Nanobody mutations against an RNA-binding protein

An arginine on one strand of the target, an RNA-binding protein, forms the only salt bridge with the starting nanobody. The site around it combines more arginines with a hydrophobic patch of valines and isoleucines.

Target: MDDKIEKVRVDKWLWWTRFYKTRSLSAKMISSGVVRLNSRRVRKPSAEITIDDVLTLRHGKVVRVIKVLSLEEGRKSYDKAKKMYEDIEQIK

Starting nanobody: EVQLVESGGGLVQPGRSLTLSCAASGFTISNFLLGWYRQAPGKQRELVAAIVFSYKQYADSVKGRFTISRDNAKNSIYLQMNSLRPEDTALYYCAADDLFSLDDYWGQGTQVTVSS

Computed backbone of the complex, before any changes:
């Protein structure tokens, strides 16, 4: 149990960081194929991510490439959520 | 019709270099996530390198040796492979994923064999 690297489910993290309004919507969008983890498409909402992972996601009419900076549990305010990741690229 | 056609594979000695090319037709590569994948006998297909706009990602086993690039004017993707090793032997595939429509396209592959 004294694990080396913390991991969280991608559906929870995308909900925590306010990319999606609810965890159910987060899971639905992942299953639809709009999310890539380290350039590989992810369809399982239970897939796990860790610090420094890179997510590529279609979010509305924009594609965002983001780097995971924090796994802090819980749905965050907007100001706190944006500190949990780094925007690398945004494509319209 | 959408096509991706790989070329440039072959038999090379360890330590040598090889450039793979992938010509795309039927679509414009500019807004796609582009990648090179490889599959060695008895192994699962793995990502070698990917590029989306300016962001590039590499498998740990090839960092510092391989470089992915794209040429939008030629509608082509490249993989420069330097310091080749026997473990790089595989069938190499080019892939293009439309980030908006979620369609993905694959080439048929080009064989790279690194052997004395």
């Amino acid at each position: 149990m004294d694990d080396k690297i913390e991991k969280v489910r991608v559906d929870k993290w995308l909900w925590w960081t306010r990319f999606y309004k609810t965890r159910s919507l987060s899971a639905k969008m992942i299953s639809s194929g709009v999310v890539r983890l380290n350039s590989r498409r992810v369809r399982k909402p239970s897939a796990e991510i860790t610090i420094d992972d890179v997510l590529t996601l279609r979010h509305g009419k924009v594609v965002r490439v983001i780097k995971v900076l924090s796994l802090e549990e819980g749905r965050k305010s907007y100001d706190k959520a944006k500190k949990m990741y780094e925007d690398i690229e945004q494509i319209k | 019709e959408v096509q991706l056609v790989e070329s440039g594979g072959g038999l090379v000695q360890p330590g040598r270099s090889l450039t793979l090319s992938c010509a795309a037709s039927g679509f414009t590569i500019s807004n796609f996530l582009l990648g090179w994948y490889r599959q060695a006998p008895g192994k699962q297909r793995e990502l070698v390198a990917a590029i989306v706009f300016s962001y590039k990602q590499y498998a740990d086993s090839v960092k510092g040796r391989f470089t992915i690039s794209r040429d939008n004017a030629k509608n082509s993707i490249y993989l420069q492979m330097n310091s080749l090793r026997p473990e790089d032997t595989a069938l190499y595939y080019c892939a293009a994923d439309d980030l908006f429509s979620l369609d993905d396209y694959w080439g048929q592959g080009t064989q790279v064999t690194v052997s004395s």

That arginine is the target's Arg36, and its partner is the binder's Asp97. Numbering runs sequentially along each chain, without an antibody scheme. All structures and outcomes here are computer predictions, and none was measured in a lab. Each round mutates the working design, the best binder so far, and is judged against it.

Round 1. The binder's Asp104, in CDR3, only grazes Arg41 in a target loop. What does D104F do? Prediction: It is expected to enhance affinity greatly, and it joins the working design. Phe104 lies against Arg41, and binder Asp98 and Asp103 gain backbone hydrogen bonds to target Arg36 and Arg41, respectively. An aromatic ring suits arginine's flat surface and may steady CDR3.

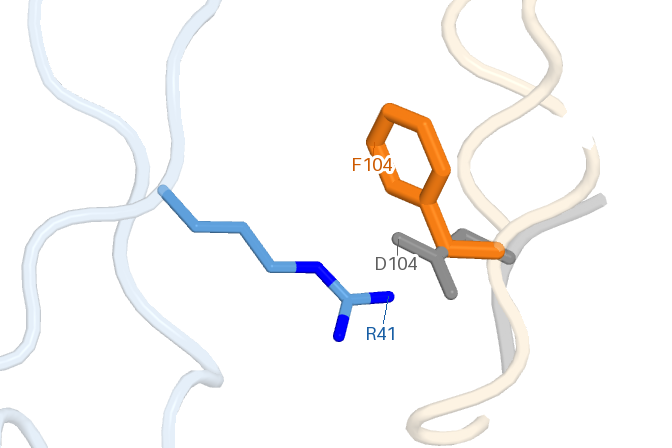
D104F beside target Arg41, with the old side chain gray, the new one orange and the target blue. Each close-up shows one of several predicted models, with close polar atoms joined by dashes; the text follows the consensus of the predictions, so the two can differ.

Round 2. The binder's Phe104 now rests on target Arg41. How does F104E compare? Prediction: A far weaker binder is expected, so Phe104 stays. Glutamate forms a salt bridge with Arg41, but both newly gained backbone bonds disappear. Pairing charges here apparently cannot replace what the ring provides.

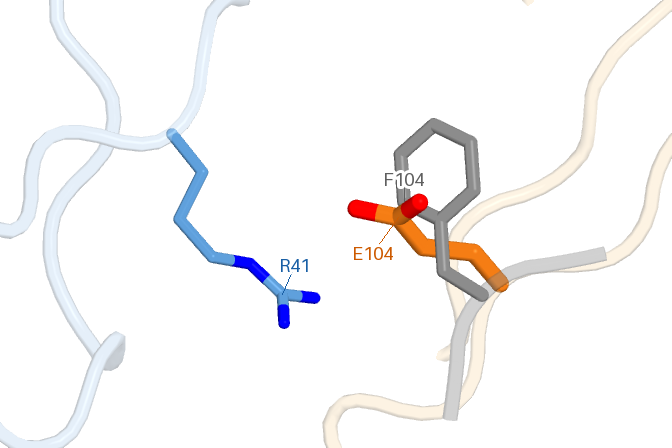
F104E beside target Arg41.

Round 3. In CDR2, Tyr55 covers target Val54, Val65 and Ile88, and Gln57 hydrogen-bonds to target Asn38 and Ser39. In CDR3, Leu99 meets target Val63, and Phe100 meets target Arg58, Val63, Ile91 and Lys92. What follows from Y55V/Q57H/L99T/F100W? Prediction: The set is expected to reduce affinity and is dropped. Binder His57 keeps both hydrogen bonds, but Val55 loses target Val65, Trp100 trades target Ile91 and Lys92 for Lys61 and Val62, and Phe104 leaves target Arg41. No single mutation can be blamed.

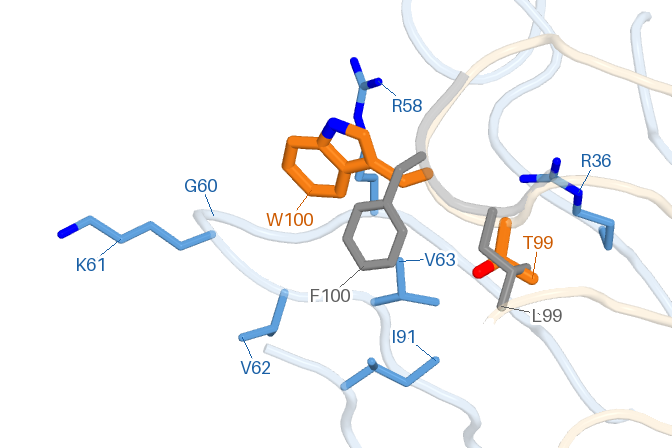
F100W and L99T near target Arg36, Arg58, Val63 and Ile91.

Round 4. Ser101 in CDR3 hardly reaches target Arg36 and Arg41. Does S101N matter? Prediction: Affinity is expected to stay about the same, and serine remains. Asparagine is just as peripheral, which probably explains the tolerance.

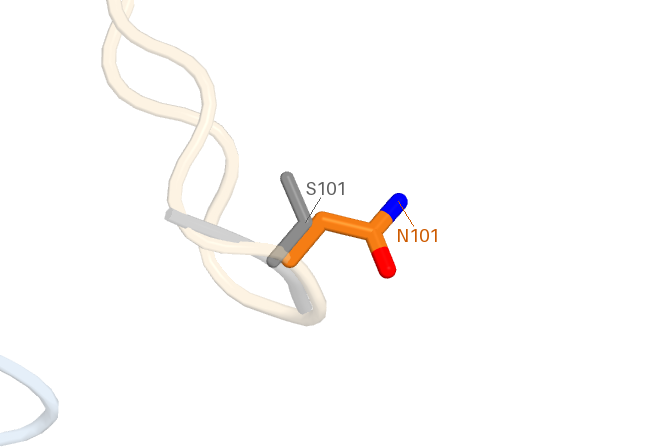
S101N, with no target residue close enough to draw.

Round 5. Leu102 in CDR3 touches target Gly33, and its backbone hydrogen-bonds to target Arg41. What comes of L102Y? Prediction: Little change in affinity is expected, and leucine stays. Tyrosine contacts target Ser32 and Val34 and keeps the backbone bond, which may matter more than the side chain.

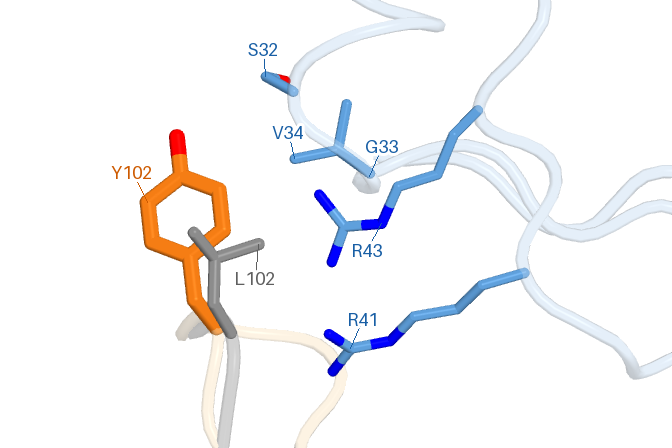
L102Y among target Ser32, Gly33, Val34 and Arg41.

Round 6. Phe53 in CDR2 leans on Glu89 and Ile91 in a target strand. What is the effect of F53G? Prediction: This is expected to be a stronger binder, and it becomes the working design. Glycine scarcely reaches either residue, so the contacts do not explain the gain. Removing the ring might let CDR2 settle with less strain.

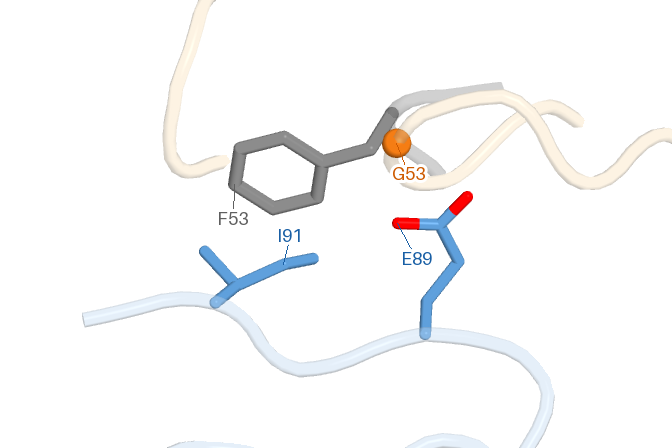
F53G beside target Glu89 and Ile91.

Round 7. Asp97 in CDR3 forms salt bridges with target Arg36 and Arg41. How does D97E fare? Prediction: It is expected to reduce affinity sharply and is set aside. Both bridges survive, but binder Asp98 loses its backbone bond to Arg36, and binder Phe100 loses target Ile91. The extra methylene probably pushes the loop out of position.

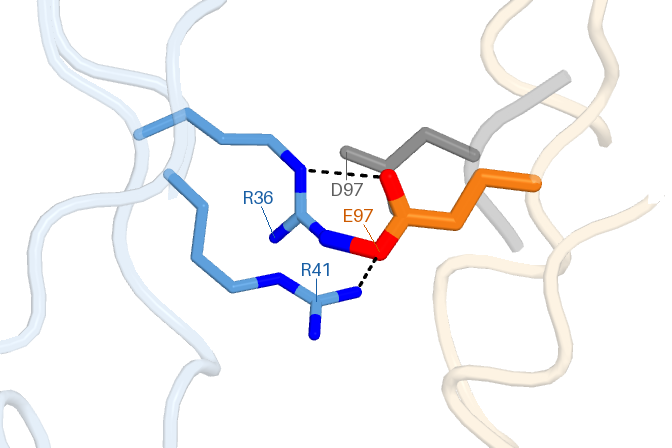
D97E with target Arg36 and Arg41.

Round 8. The binder's Ser54 and Gln57 hydrogen-bond to target Glu89 and Ser39, respectively, while its Tyr55 and Phe100 cover the hydrophobic patch. What about S54G/Y55N/Q57Y/F100T? Prediction: The variant is expected to be a much weaker binder and is not kept. Both side-chain hydrogen bonds go, Asn55 retains only target Val65, and Thr100 merely brushes target Arg58. Losing hydrophobic cover probably contributes, though the effects cannot be separated.

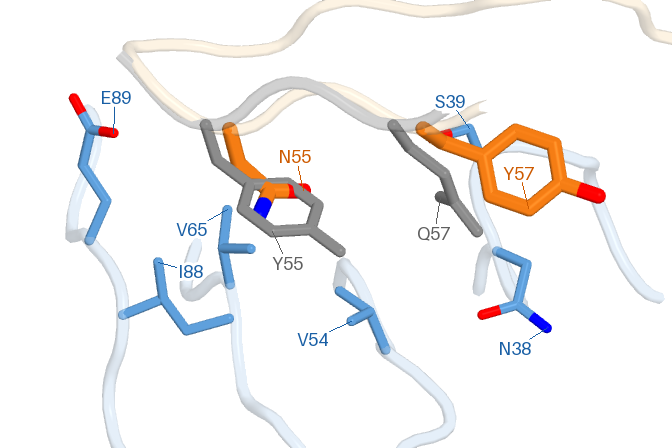
Y55N and Q57Y near target Asn38, Ser39, Val54 and Val65.

Round 9. The binder's Leu102 sits by target Gly33, with its backbone bonded to target Arg41. What does L102D change? Prediction: Expected affinity is about level, so leucine remains. Aspartate keeps the backbone bond and adds salt bridges to target Arg41 and Arg43. The cost of stripping water from the charges may cancel their attraction.

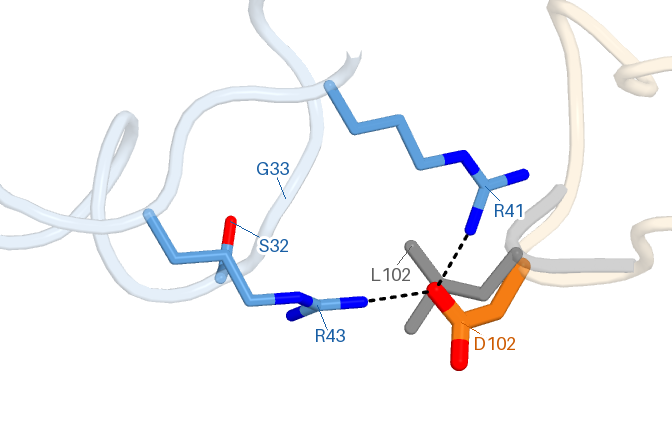
L102D near target Gly33, Arg41 and Arg43.

Round 10. The binder's Val52 touches target Val65, its Tyr55 and Phe100 cover the hydrophobic patch, and its Asp103 backbone bonds to target Arg41. How does V52L/Y55L/F100Y/D103N compare? Prediction: Reduced affinity is expected, and the working design stands. Binder Tyr100 adds a hydrogen bond to the backbone of target Ile91, and Asn103 keeps the bond to Arg41. However, Leu52 shifts to target Ile91 and Leu55 makes little contact, so a looser CDR2 may be responsible.

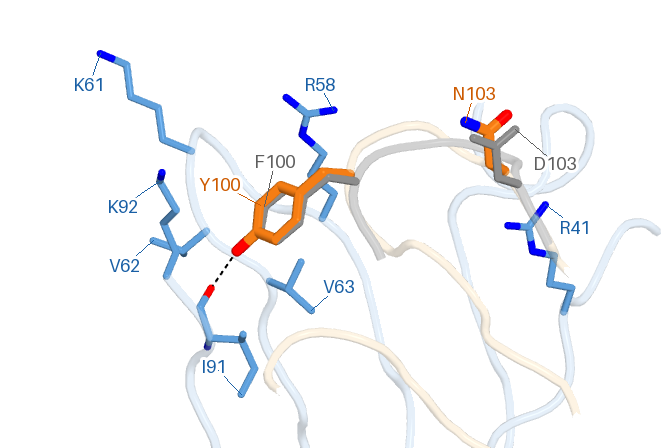
F100Y and D103N near target Arg41, Arg58, Val63 and Ile91.

Round 11. Leu33 in CDR1 contacts target Ser39, while binder Tyr55, Leu102 and Phe104 meet the target's hydrophobic patch, Gly33 and Arg41, respectively. What results from L33T/Y55V/L102D/F104E? Prediction: Together they are expected to reduce affinity greatly and are discarded. Binder Asp102 pairs with target Arg41 and Arg43, but Thr33 makes little contact, Val55 loses target Val65, and Glu104 finds no steady partner. Round 2 suggests that F104E accounts for part of the loss.

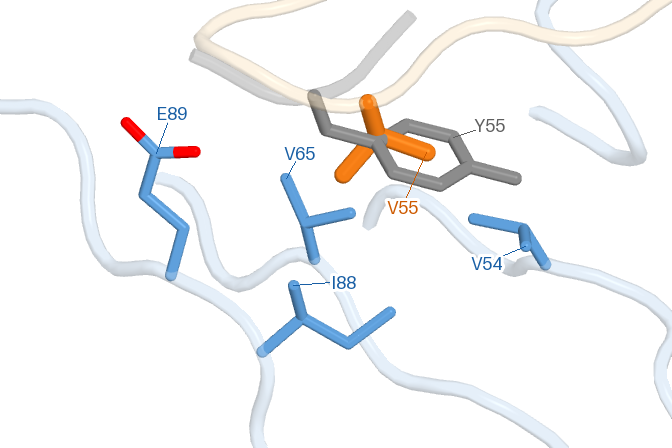
Y55V beside target Val54, Val65 and Ile88.

Round 12. The binder's Phe100 nestles among target Arg58, Val63, Ile91 and Lys92. What happens with F100P? Prediction: A much weaker binder is expected, so phenylalanine stays. Proline only skims Arg58, and binder Asp98 loses its backbone bond to target Arg36. Proline likely leaves the patch uncovered and may also distort the loop.

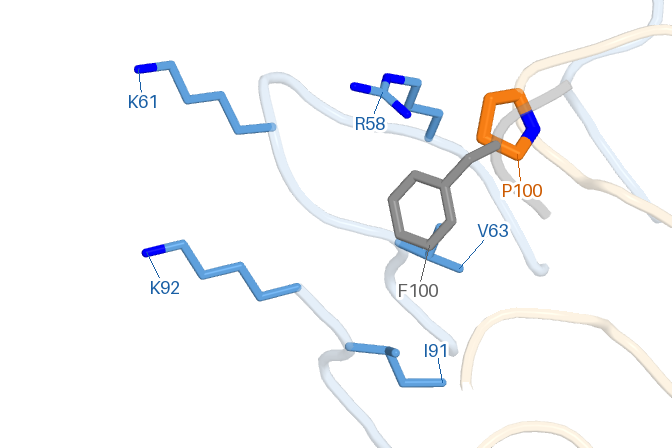
F100P among target Arg58, Val63, Ile91 and Lys92.

Round 13. Binder Leu33, Leu99 and Phe104 touch target Ser39, Val63 and Arg41, respectively, and binder Tyr55 lies on the hydrophobic patch. Where does L33Y/Y55L/L99S/F104D lead? Prediction: It is expected to reduce affinity severely and is dropped. No reliable binding arrangement emerges, so contacts cannot be assigned. Reversing round 1 plausibly contributes.

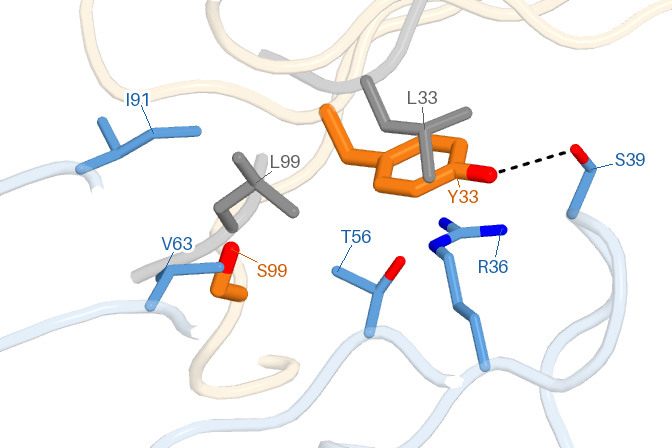
L33Y and L99S with target Arg36, Ser39, Thr56 and Val63.

Round 14. The binder's Tyr55 spans Val54, Val65 and Ile88 on the target's strands. What does Y55D do? Prediction: This is expected to be a weaker binder, and tyrosine remains. Aspartate reaches only Val65, and binder Gln57 loses its hydrogen bond to target Ser39. A short, charged side chain seems poorly suited to this nonpolar surface.

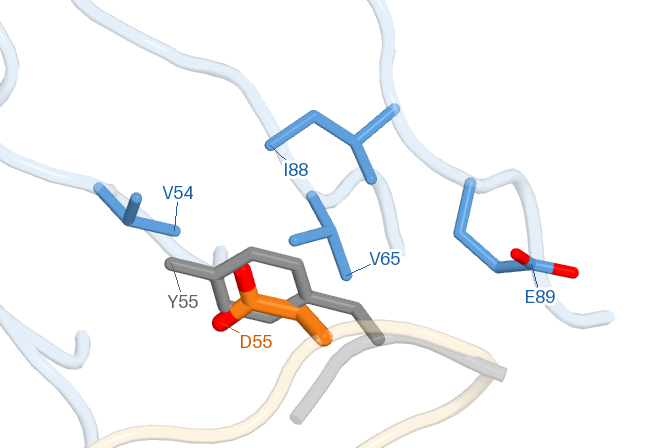
Y55D beside target Val54, Val65 and Ile88.

Round 15. The binder's Leu102 still meets target Gly33 and Arg41. How does L102K fare? Prediction: No appreciable shift in affinity is expected, and the working design is unchanged. Lysine loses Gly33 but keeps the backbone bond to Arg41. With either charge tolerated, the side chain appears to matter little.

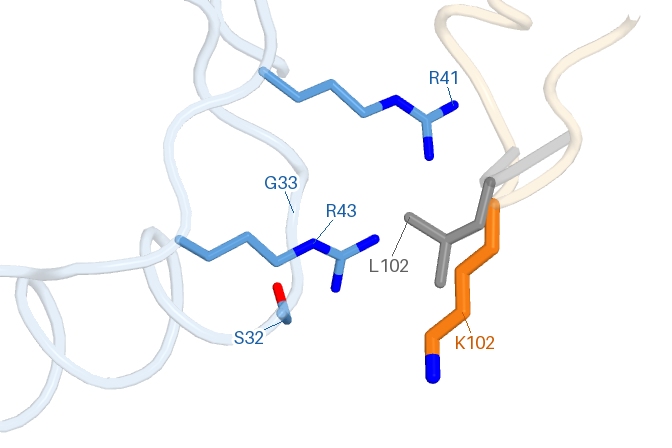
L102K near target Gly33, Arg41 and Arg43.

Round 16. The binder's Gln57 lies along Asn38 and hydrogen-bonds to Ser39 in a target loop. What follows from Q57T? Prediction: The mutation is expected to reduce affinity and is left out. Threonine keeps the Ser39 bond but loses Asn38, probably for lack of reach. Farther away, binder Asp98 loses target Arg36, and binder Phe100 loses target Ile91 and Lys92.

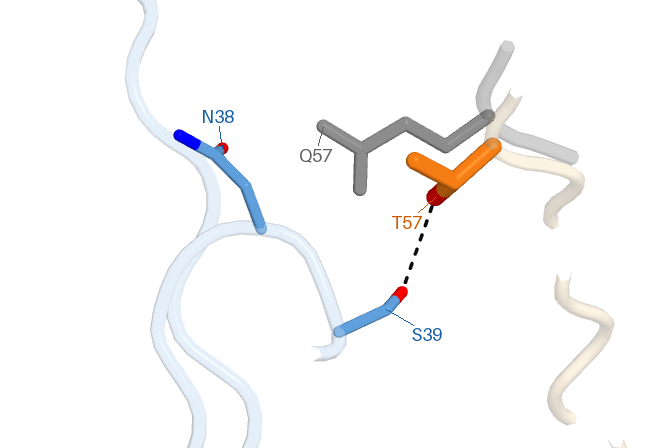
Q57T beside target Asn38 and Ser39.

Round 17. The binder's Tyr55 covers target Val54, Val65 and Ile88, its Asp98 and Leu102 make backbone bonds to target Arg36 and Arg41, and its Ser101 is peripheral. What comes of Y55F/D98G/S101T/L102Q? Prediction: The set is expected to enhance affinity, and all four mutations are carried forward. Phe55 covers the same residues, both backbone bonds persist, and Gln102 hydrogen-bonds to the backbone of target Ser32. The binder's framework Leu47 gains target Ser39, and its Leu99 gains target Ile91. The overall fit may be closer, but no mutation can be credited alone.

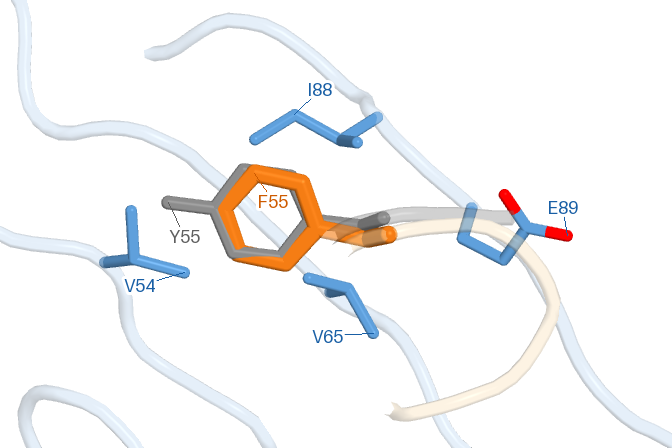
Y55F beside target Val54, Val65 and Ile88.

Round 18. The binder's Leu33 now rests against target Ser39 and Thr56. Does L33I matter? Prediction: A far weaker binder is expected, so leucine stays. Isoleucine keeps Thr56 but trades Ser39 for target Arg36, which loses its bond to the backbone of binder Gly98. Branching nearer the backbone may crowd that arginine and unsettle CDR3.

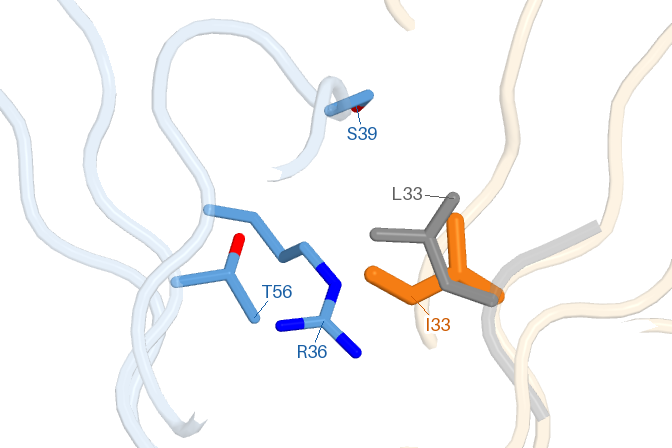
L33I among target Arg36, Ser39 and Thr56.

Round 19. Binder Leu99 and Phe100 share target Val63 and Ile91, while binder Asp103 and Phe104 engage target Arg41. What is the effect of L99D/F100Y/D103K/F104Y? Prediction: The combination is expected to reduce affinity greatly and is not adopted. Its modelled placement is too uncertain for contacts to be read. Putting a charge against the hydrophobic patch is one possible cause.

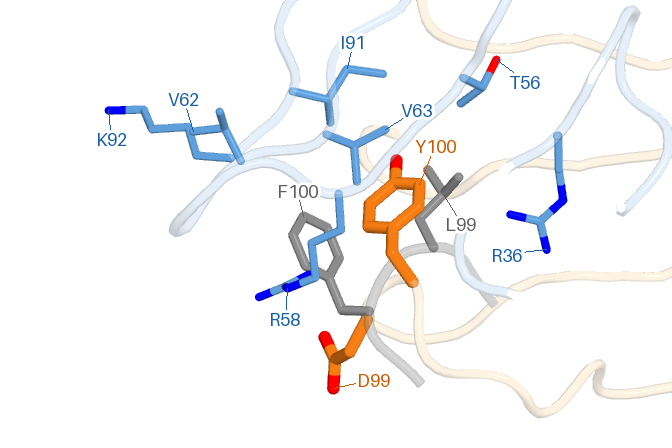
F100Y and L99D with target Arg36, Arg58, Val63 and Ile91.

The best design overall comes from round 17. It carries F53G/Y55F/D98G/S101T/L102Q/D104F, has a confidently modelled interface, and is expected to be a far stronger binder than the start.

Final nanobody: EVQLVESGGGLVQPGRSLTLSCAASGFTISNFLLGWYRQAPGKQRELVAAIVGSFKQYADSVKGRFTISRDNAKNSIYLQMNSLRPEDTALYYCAADGLFTQDFYWGQGTQVTVSS

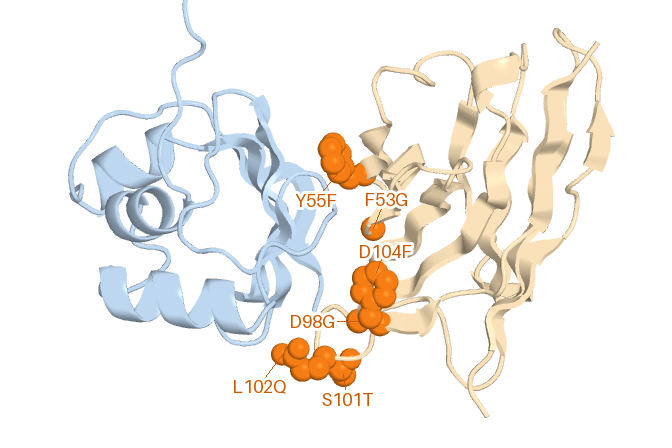
The final complex, with the target pale blue, the binder pale orange and the side chains that differ from the start as orange spheres.

Around the target's Arg36 and Arg41, the predictions favor a binder with a short aspartate at 97, phenylalanine at 104, leucine at 33, and backbone hydrogen bonds from 98, 102 and 103. Over the hydrophobic strands, they favor aromatic rings at binder positions 55 and 100, flanked by Val52 and Leu99, though neither of those two is varied alone. They also prefer glutamine at 57, reaching target Asn38 and Ser39, and glycine over phenylalanine at 53. Binder positions 101 and 102 tolerate the substitutions tried.

The predictions argue against acidic residues at 55 or 104, proline at 100, and even the conservative swaps to glutamate at 97 or isoleucine at 33. On this arginine-rich site, they favor a close fit and intact backbone bonds over additional salt bridges.